The target is a MoaD/ThiS family protein from Anaerolineae, possibly one domain of a longer chain: MNVNIEFTGVSRVLTGQPGCSLTLNPGDTIREVIIALGKQYPALIGDIITKDGKNLVATNVFSLNGKKILHESDLQFQPADGDKLILLSLLAGG
The binder is a 76-residue helical minibinder, which starts as: GLTVMETVNIIQEFFRGLKAEPGAAFTREDAEEAIRAILKFVEENEDDGLTAAELRNFLRRYYPKVKAKVEASANQ

A model of the two together, with the target as the first chain:
């Protein structure tokens, strides 16, 4: 299963990339996406991803396919193959 | 209702306004607390067709509370 990540703002600077594709296991959730991103891009840890690697720092959210904001209650949501998660800072420019 | 980017833009505008206040300084912790409250409001209302006016009205009423918290943090 492949999920596409788009980096914006600080996360694009920290990763040096506009985005990436993650290969996940069937049934993996948004939490597993966050864990995988922190492993692949350690520079995200601290500012974008929490120190334990398991959550976004609360100033950041994913949007799903540009259609909805994923809330903290959505960490167990299972993305589908080909889904796009856009990583957004609610403080952008600050 | 609001699109994702409209929601994000309105929230970003709120924080740009707060950051521009004379003497304002806020920690990441203050920003995280405020964002959790704002996103809780969004989550509770988005299924009912949350409008830009409703979100801006919430933020306008919420602004004095955030400003007071930021000023208290700056004095510690």
């Amino acid at each position: 299963m492949n999920v596409n990540i788009e980096f914006t703002g600080v996360s694009r600077v920290l990763t040096g990339q506009p985005g990436c594709s993650l290969t996940l296991n069937p049934g993996d959730t948004i939490r597993e996406v966050i864990i995988a991103l922190g492993k692949q891009y350690p520079a995200l840890i601290g500012d974008i991803i929490t120190k334990d690697g398991k959550n976004l720092v609360a100033t950041n959210v994913f949007s799903l396919n540009g259609k909805k904001i994923l809330h903290e209650s959505d960490l167990q949501f299972q993305p589908a193959d080909g889904d796009k998660l856009i990583l957004l800072s609610l403080l952008a420019g600050g | 209702g609001l699109t994702v980017m409209e929601t994000v833009n309105i929230i970003q505008e709120f924080f740009r306004g707060l950051k521009a206040e004379p003497g304002a300084a806020f920690t990441r912790e203050d920003a995280e607390e405020a964002i959790r409250a704002i996103l809780k409001f969004v989550e509770e209302n988005e299924d009912d067709g949350l409008t830009a006016a409703e979100l801006r009205n919430f933020l306008r009423r919420y602004y004095p509370k955030v400003k007071a918290k930021v000023e208290a943090s700056a004095n510690q």

Where does the binder sit? It covers target strand residues V61, S63, K67, K68, I69, L88 and S89, and loop residues around G46–D47, V57–T59, H71–S73 and L90–G94. Proteins of this family are small sulfur carriers that work through a C-terminal glycine pair, here G93 and G94. On binder helix 1, V4, M5, T7, V8, I11 and F15 lie against I69, L88, L90 and L91, while Q12 hydrogen-bonds to the backbone of S89. On helix 2, I35 and L39 continue the greasy contact, R28 pairs with D47, R36 pairs with E72, and E43 and the loop residue E46 reach H71.

How are variants judged? Structures and outcomes alike are computed, not measured, so every verdict here is a prediction. Each variant is compared with the template, the best design so far.

What happens when helix 2 takes E32N, L39N and E43M together? The variant scores far below the template, which stays. E32 touches V57 and A58, but N32 keeps only A58. L39 rests on L90, and N39 makes only faint contacts. M43 still touches H71 but loses E43's hydrogen bond to S73. Polar N39 probably suits greasy L90 poorly, though the three changes cannot be separated.

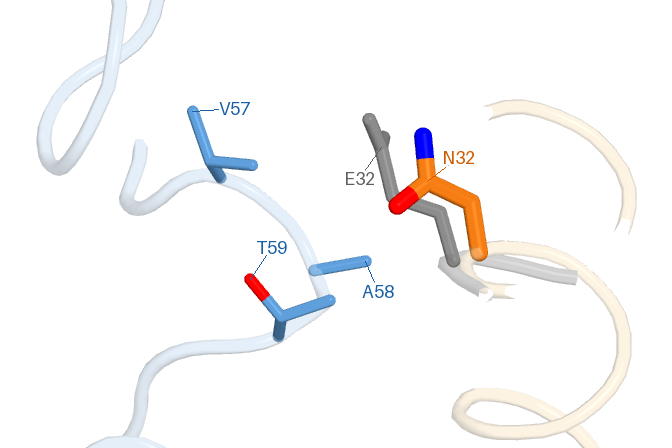
Close-up of E32N near target residues V57, A58 and T59, with the old side chain gray, the new one orange and the target blue. Dashes in these pictures mark polar contacts in a single prediction; the description keeps to bonds found in a majority of the models.

How does the template respond to F15Q on helix 1 with L39M and E43D on helix 2? Binding is predicted to weaken greatly, and the template is kept. F15 covers L91, L39 covers L90, and E43 holds H71 and S73. The variant has no reliably modelled placement, so its new contacts cannot be read. Swapping aromatic F15 for polar Q15 may cost greasy contact, but the blame could lie with any of the three.

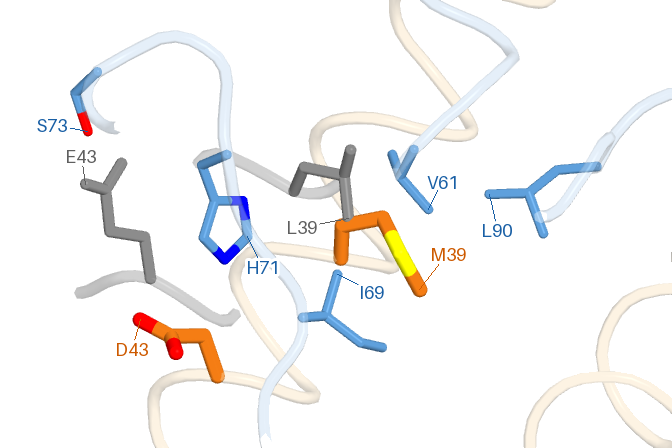
Close-up of L39M and E43D with target residues V61, I69, H71, S73 and L90.

Can E43M, near the end of helix 2, be paired with E46D in the loop after it? The calculation disfavors the pair, and the template does not change. M43 keeps its contact with H71 but drops the hydrogen bond to S73. D46 loses the hydrogen bond that E46 makes to H71, even though the charge is the same. The shorter side chain may simply fall short.

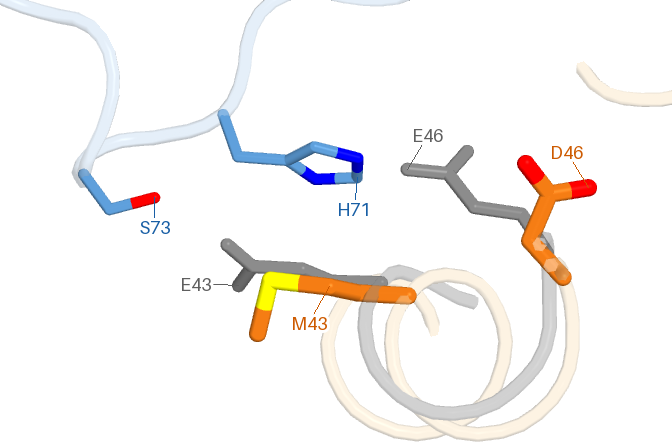
Close-up of E43M and E46D with target residues H71 and S73.

What do K19S on helix 1, E32Y on helix 2 and E46T in the loop do as a set? The set scores below the template and is not carried forward. Y32 gains T59 while keeping V57 and A58, and position 19 has no steady contact before or after. T46, however, loses the bond to H71, and nearby R28 and R36 each lose a contact. The broader reach of Y32 does not offset the rest, and no single change can be blamed.

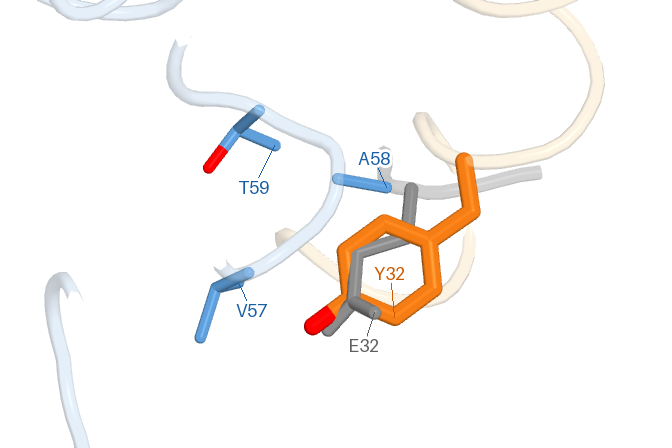
Close-up of E32Y with target residues V57, A58 and T59.

What if helix 2 takes R28L, R36E and E43G? Predicted binding falls sharply, so the template remains. R28 bonds to the backbone of G46 and pairs its charge with D47; R36 pairs with E72; E43 holds H71 and S73. The new placement is too uncertain to read. Still, L28 cannot pair with D47, and E36 would put a negative charge where R36 meets E72, so lost charge pairing is a likely contributor.

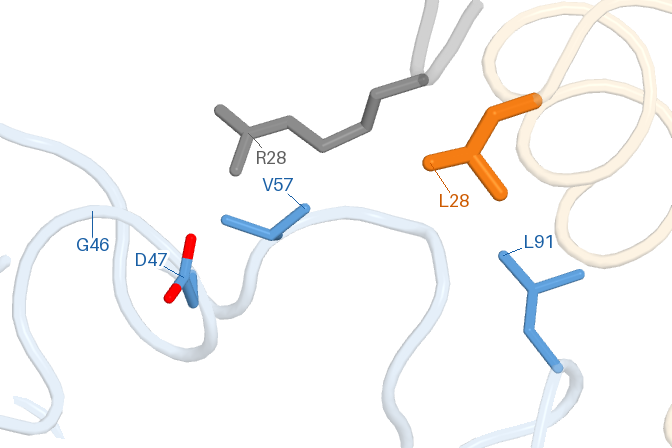
Close-up of R28L laid onto the earlier design's pose, with target residues G46, D47, V57 and L91.

Does E54Q on helix 3 matter? It scores level with the template, which is retained. Neither E54 nor Q54 has a steady contact with the target, which fits the lack of any real effect.

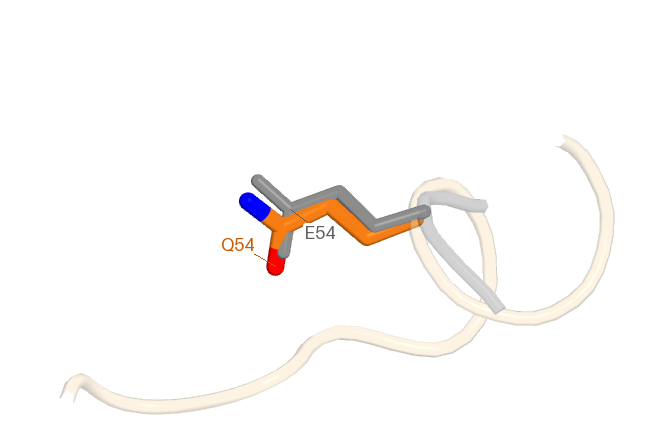
Close-up of E54Q, with no target residue close enough to be drawn.

How does the interface take F15Y on helix 1, I35F on helix 2 and E46H in the loop? The calculation strongly disfavors this variant, and the template holds. Y15 still touches L91, and F35 still touches T59, L90 and L91, so the main greasy contacts survive on paper. H46 loses the bond to H71, and A31 loses L91. The contacts do not fully explain so large a drop, and the changes are not isolated.

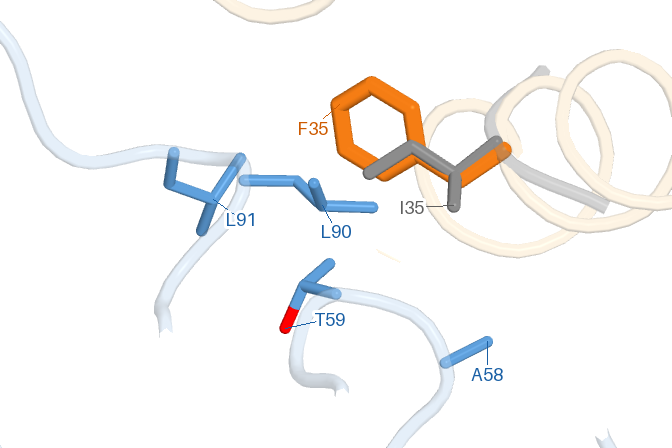
Close-up of I35F with target residues A58, T59, L90 and L91.

What does P22F do, late in helix 1 and away from the target? It is predicted to strengthen binding, and F22 enters the template. Neither P22 nor F22 touches the target, so the interface contacts do not explain the gain. An effect on the binder's own folding is possible, but nothing here shows it.

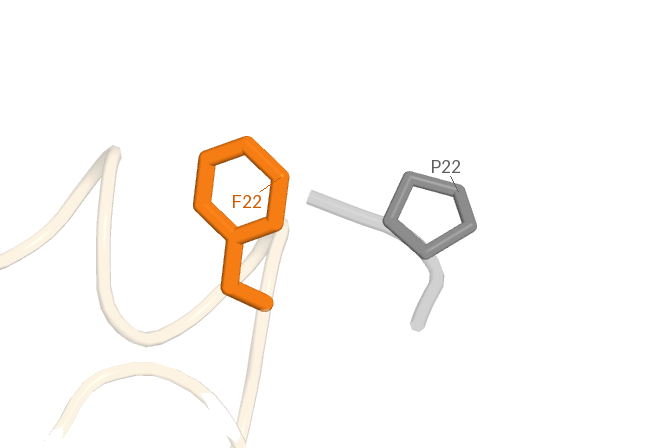
Close-up of P22F, the old binder laid onto the new pose, with no target residue close enough to be drawn.

With F22 in place, what follows from Q12R on helix 1, F26L in the loop and Y62L on helix 3? The trio scores above the template and replaces it. Only position 12 touches the target. Q12 bonds to the backbone of S89 and A92 and touches L90, A92 and G93; R12 keeps the S89 bond and the contacts with L90 and A92. That is slightly less contact, not more, so the contact list does not account for the gain, and the credit cannot be divided.

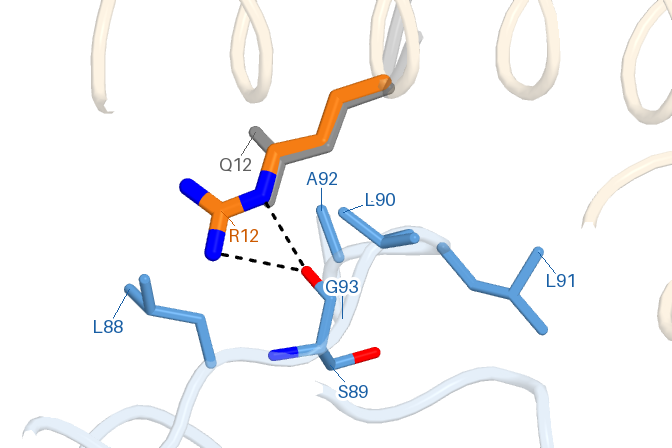
Close-up of Q12R with target residues L88, S89, L90, L91, A92 and G93.

Is I35L, a swap between two greasy side chains of equal size on helix 2, neutral? No: it scores below the template, so I35 stays. L35 touches the same T59, L90 and L91 that I35 does. The one recorded loss is R28's contact with V57. The difference in side-chain shape may matter, but the contacts give only a weak explanation.

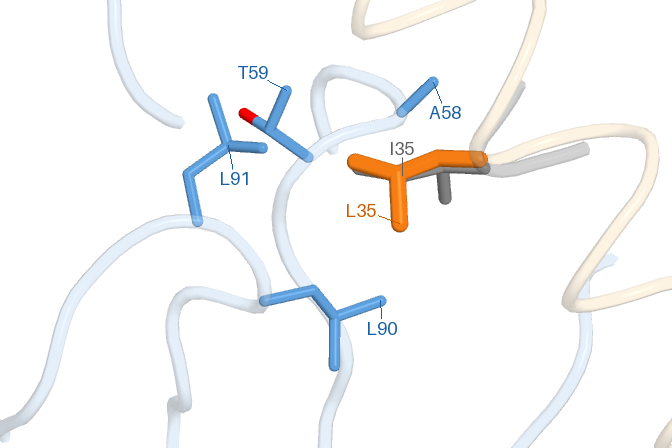
Close-up of I35L with target residues A58, T59, L90 and L91.

Can R12M on helix 1 replace the arginine by itself? The calculation disfavors it, and R12 stays. R12 bonds to the backbone of S89 and touches L90 and A92; M12 keeps only L90. Methionine's side chain has no group suited to replacing that hydrogen bond, which probably explains part of the loss. K19 gains L91 while I35 loses it.

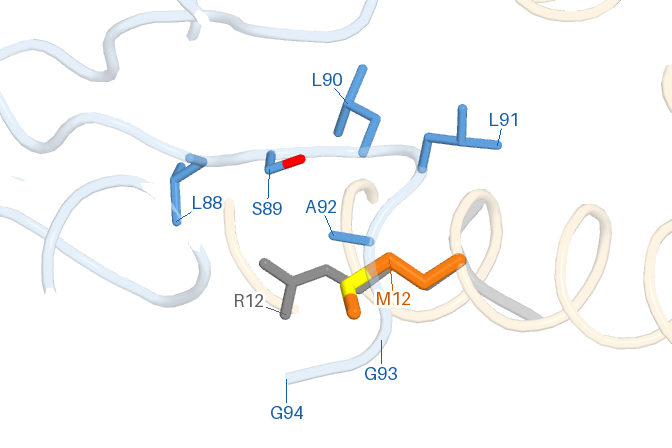
Close-up of R12M with target residues L88, S89, L90, L91, A92, G93 and G94.

What comes of V8L on helix 1 with E32M and I35N on helix 2? Binding is predicted to weaken greatly, and the template is unchanged. L8 reaches V61, I69, L88 and L90 where V8 meets only L90, and M32 adds V57 to A58. N35 gains a bond to the backbone of A58 but loses L91. Putting a polar side chain against this greasy patch may be costly, though the trio cannot be untangled. Extra contacts, in any case, do not rescue it.

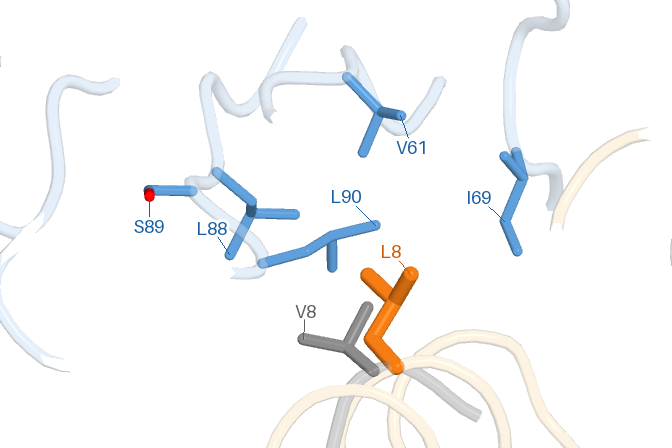
Close-up of V8L with target residues V61, I69, L88, S89 and L90.

Could two tyrosines serve, R12Y on helix 1 and R36Y on helix 2? The pair scores far below the template, which stands. Y12 keeps the bond to S89's backbone and the contacts with L90 and A92. Y36 gives up R36's contact with A58 and only grazes E72, while M5 loses L88 and R28 loses V57. Since Y12 preserves its listed contacts, the loss may arise elsewhere, but the pair does not show where.

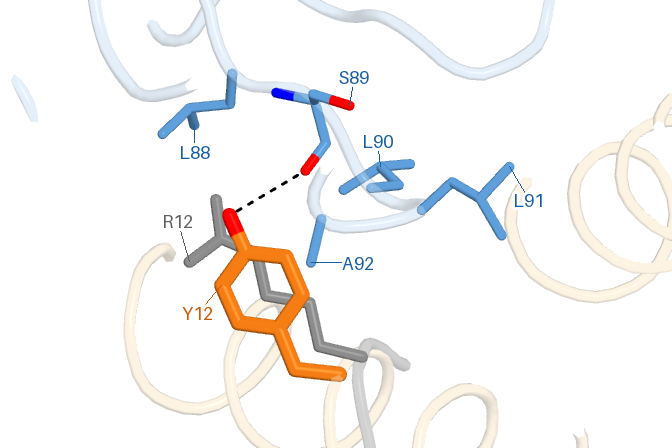
Close-up of R12Y with target residues L88, S89, L90, L91 and A92.

What if helix 1 takes R12V and F15L while the loop takes E46N? The calculation strongly disfavors this set, and nothing is carried forward. V12 loses the S89 bond and A92, L15 trades L91 for L90, and N46 loses H71. Valine cannot supply the side-chain hydrogen bond that R12 makes, a plausible part of the cost, but all three positions give something up.

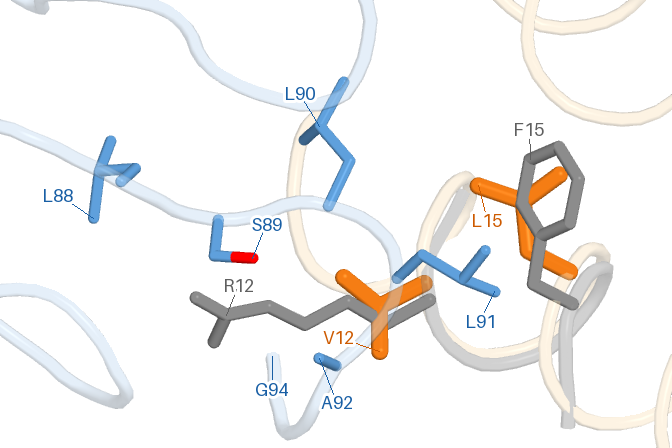
Close-up of R12V and F15L with target residues L88, S89, L90, L91, A92 and G94.

How do M5F on helix 1 and I35L with E43Y on helix 2 fare? Far worse than the template, by prediction, so it is kept. F5 loses M5's contact with L88, and L35 loses L91. Y43 retains both the H71 contact and the S73 hydrogen bond, yet R28 loses its bond to G46. The bulkier, rigid ring of F5 may fit poorly by L88, although the changes came together.

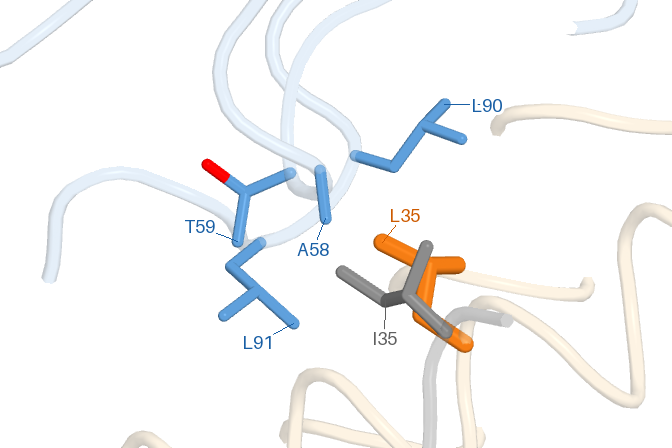
Close-up of I35L with target residues A58, T59, L90 and L91.

What do E32Q and I35A do together on helix 2? They are favored by the calculation, and both join the template. Q32 touches V57 and A58, where E32 touches only A58. A35 keeps T59 but gives up L90 and L91; meanwhile F15 gains L90 and L39 gains V61. The smaller A35 may leave room for neighbors to settle closer, but the two changes share the credit.

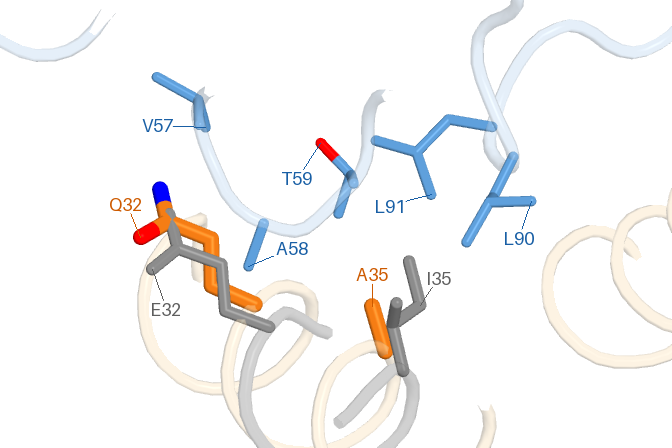
Close-up of I35A and E32Q with target residues V57, A58, T59, L90 and L91.

What does F15R alone do to helix 1? It is predicted to weaken binding greatly, and F15 stays. F15 covers L90 and L91, while R15 only brushes T59, L90 and L91, and R12 loses its bond to A92's backbone. A charged side chain is a poor substitute for an aromatic one against two leucines, the likely reason here.

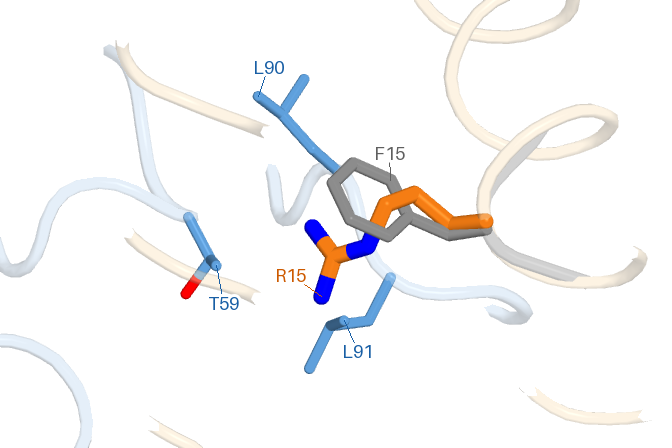
Close-up of F15R with target residues T59, L90 and L91.

Can helix 2 accept R36M with E43T? The pair scores below the template and is dropped. M36 keeps A58. T43 bonds to H71 but loses S73, and E46 loses its own bond to H71. T43's shorter side chain may not reach S73, but the two changes are not separated.

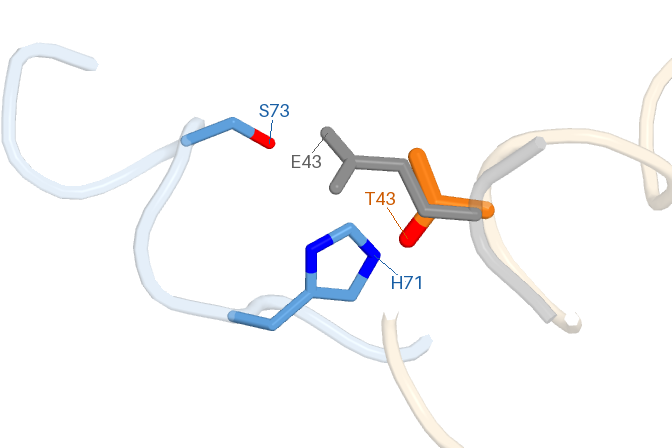
Close-up of E43T with target residues H71 and S73.

What follows from K19H on helix 1 with R28K and A35R on helix 2? A large predicted loss, so the template stands. K19 bonds to the backbone of L91, but H19 barely meets it. K28 loses the contacts R28 has with G46 and D47, although its charge is the same. R35 reaches L90 and L91, yet F15 loses both. A bulky charged R35 may disturb the greasy patch, but the share of each change is unknown.

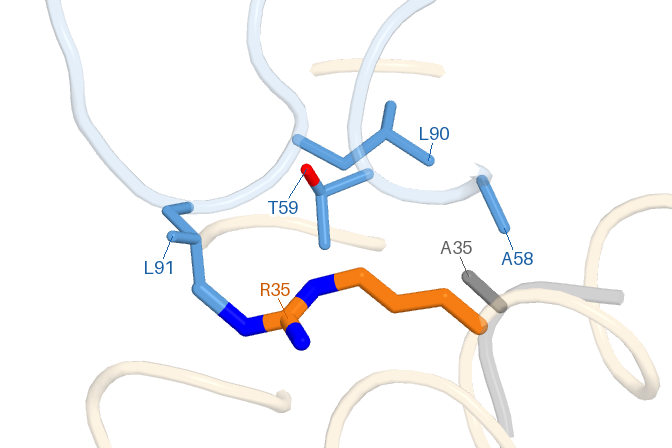
Close-up of A35R with target residues A58, T59, L90 and L91.

Which design is the overall best? It is the template carrying P22F, Q12R, F26L, Y62L, E32Q and I35A, predicted to be far better than the start: GLTVMETVNIIREFFRGLKAEFGAALTREDAQEAARAILKFVEENEDDGLTAAELRNFLRRLYPKVKAKVEASANQ

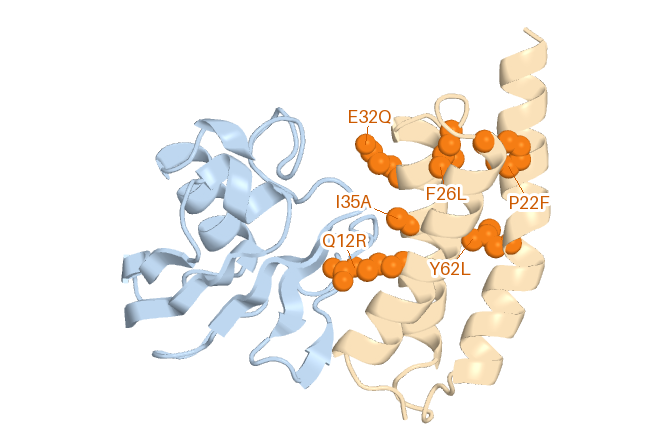
The whole final complex, with the target pale blue, the binder pale orange and the side chains that differ from the start shown as orange spheres.

What, then, does this target want from a binder? The predictions favor a greasy face on helix 1, with V4, M5, T7, V8 and I11 along I69, L88 and L90, and an aromatic F15 over L90 and L91. F15R, tried alone, makes the clearest case for F15. Beside it, position 12 favors a long polar side chain that bonds to the backbone of S89: R12M alone loses that bond and scores lower.

On helix 2, L39 supplies greasy contact with V61 and L90, and small A35 sits well beside Q32, though those last two were only tested together. R28 seems worth keeping for G46 and D47, as does E43 for H71 and S73, and E46 for H71. Every replacement at these three positions lost, but always in company, so the evidence is suggestive. The same caution covers R36 and K19.

What should be avoided? The predictions speak against charge over L90 and L91, and against giving up the polar bonds at the rim. They also warn against counting contacts alone: several variants gained some and still lost, while P22F helped without touching the target at all.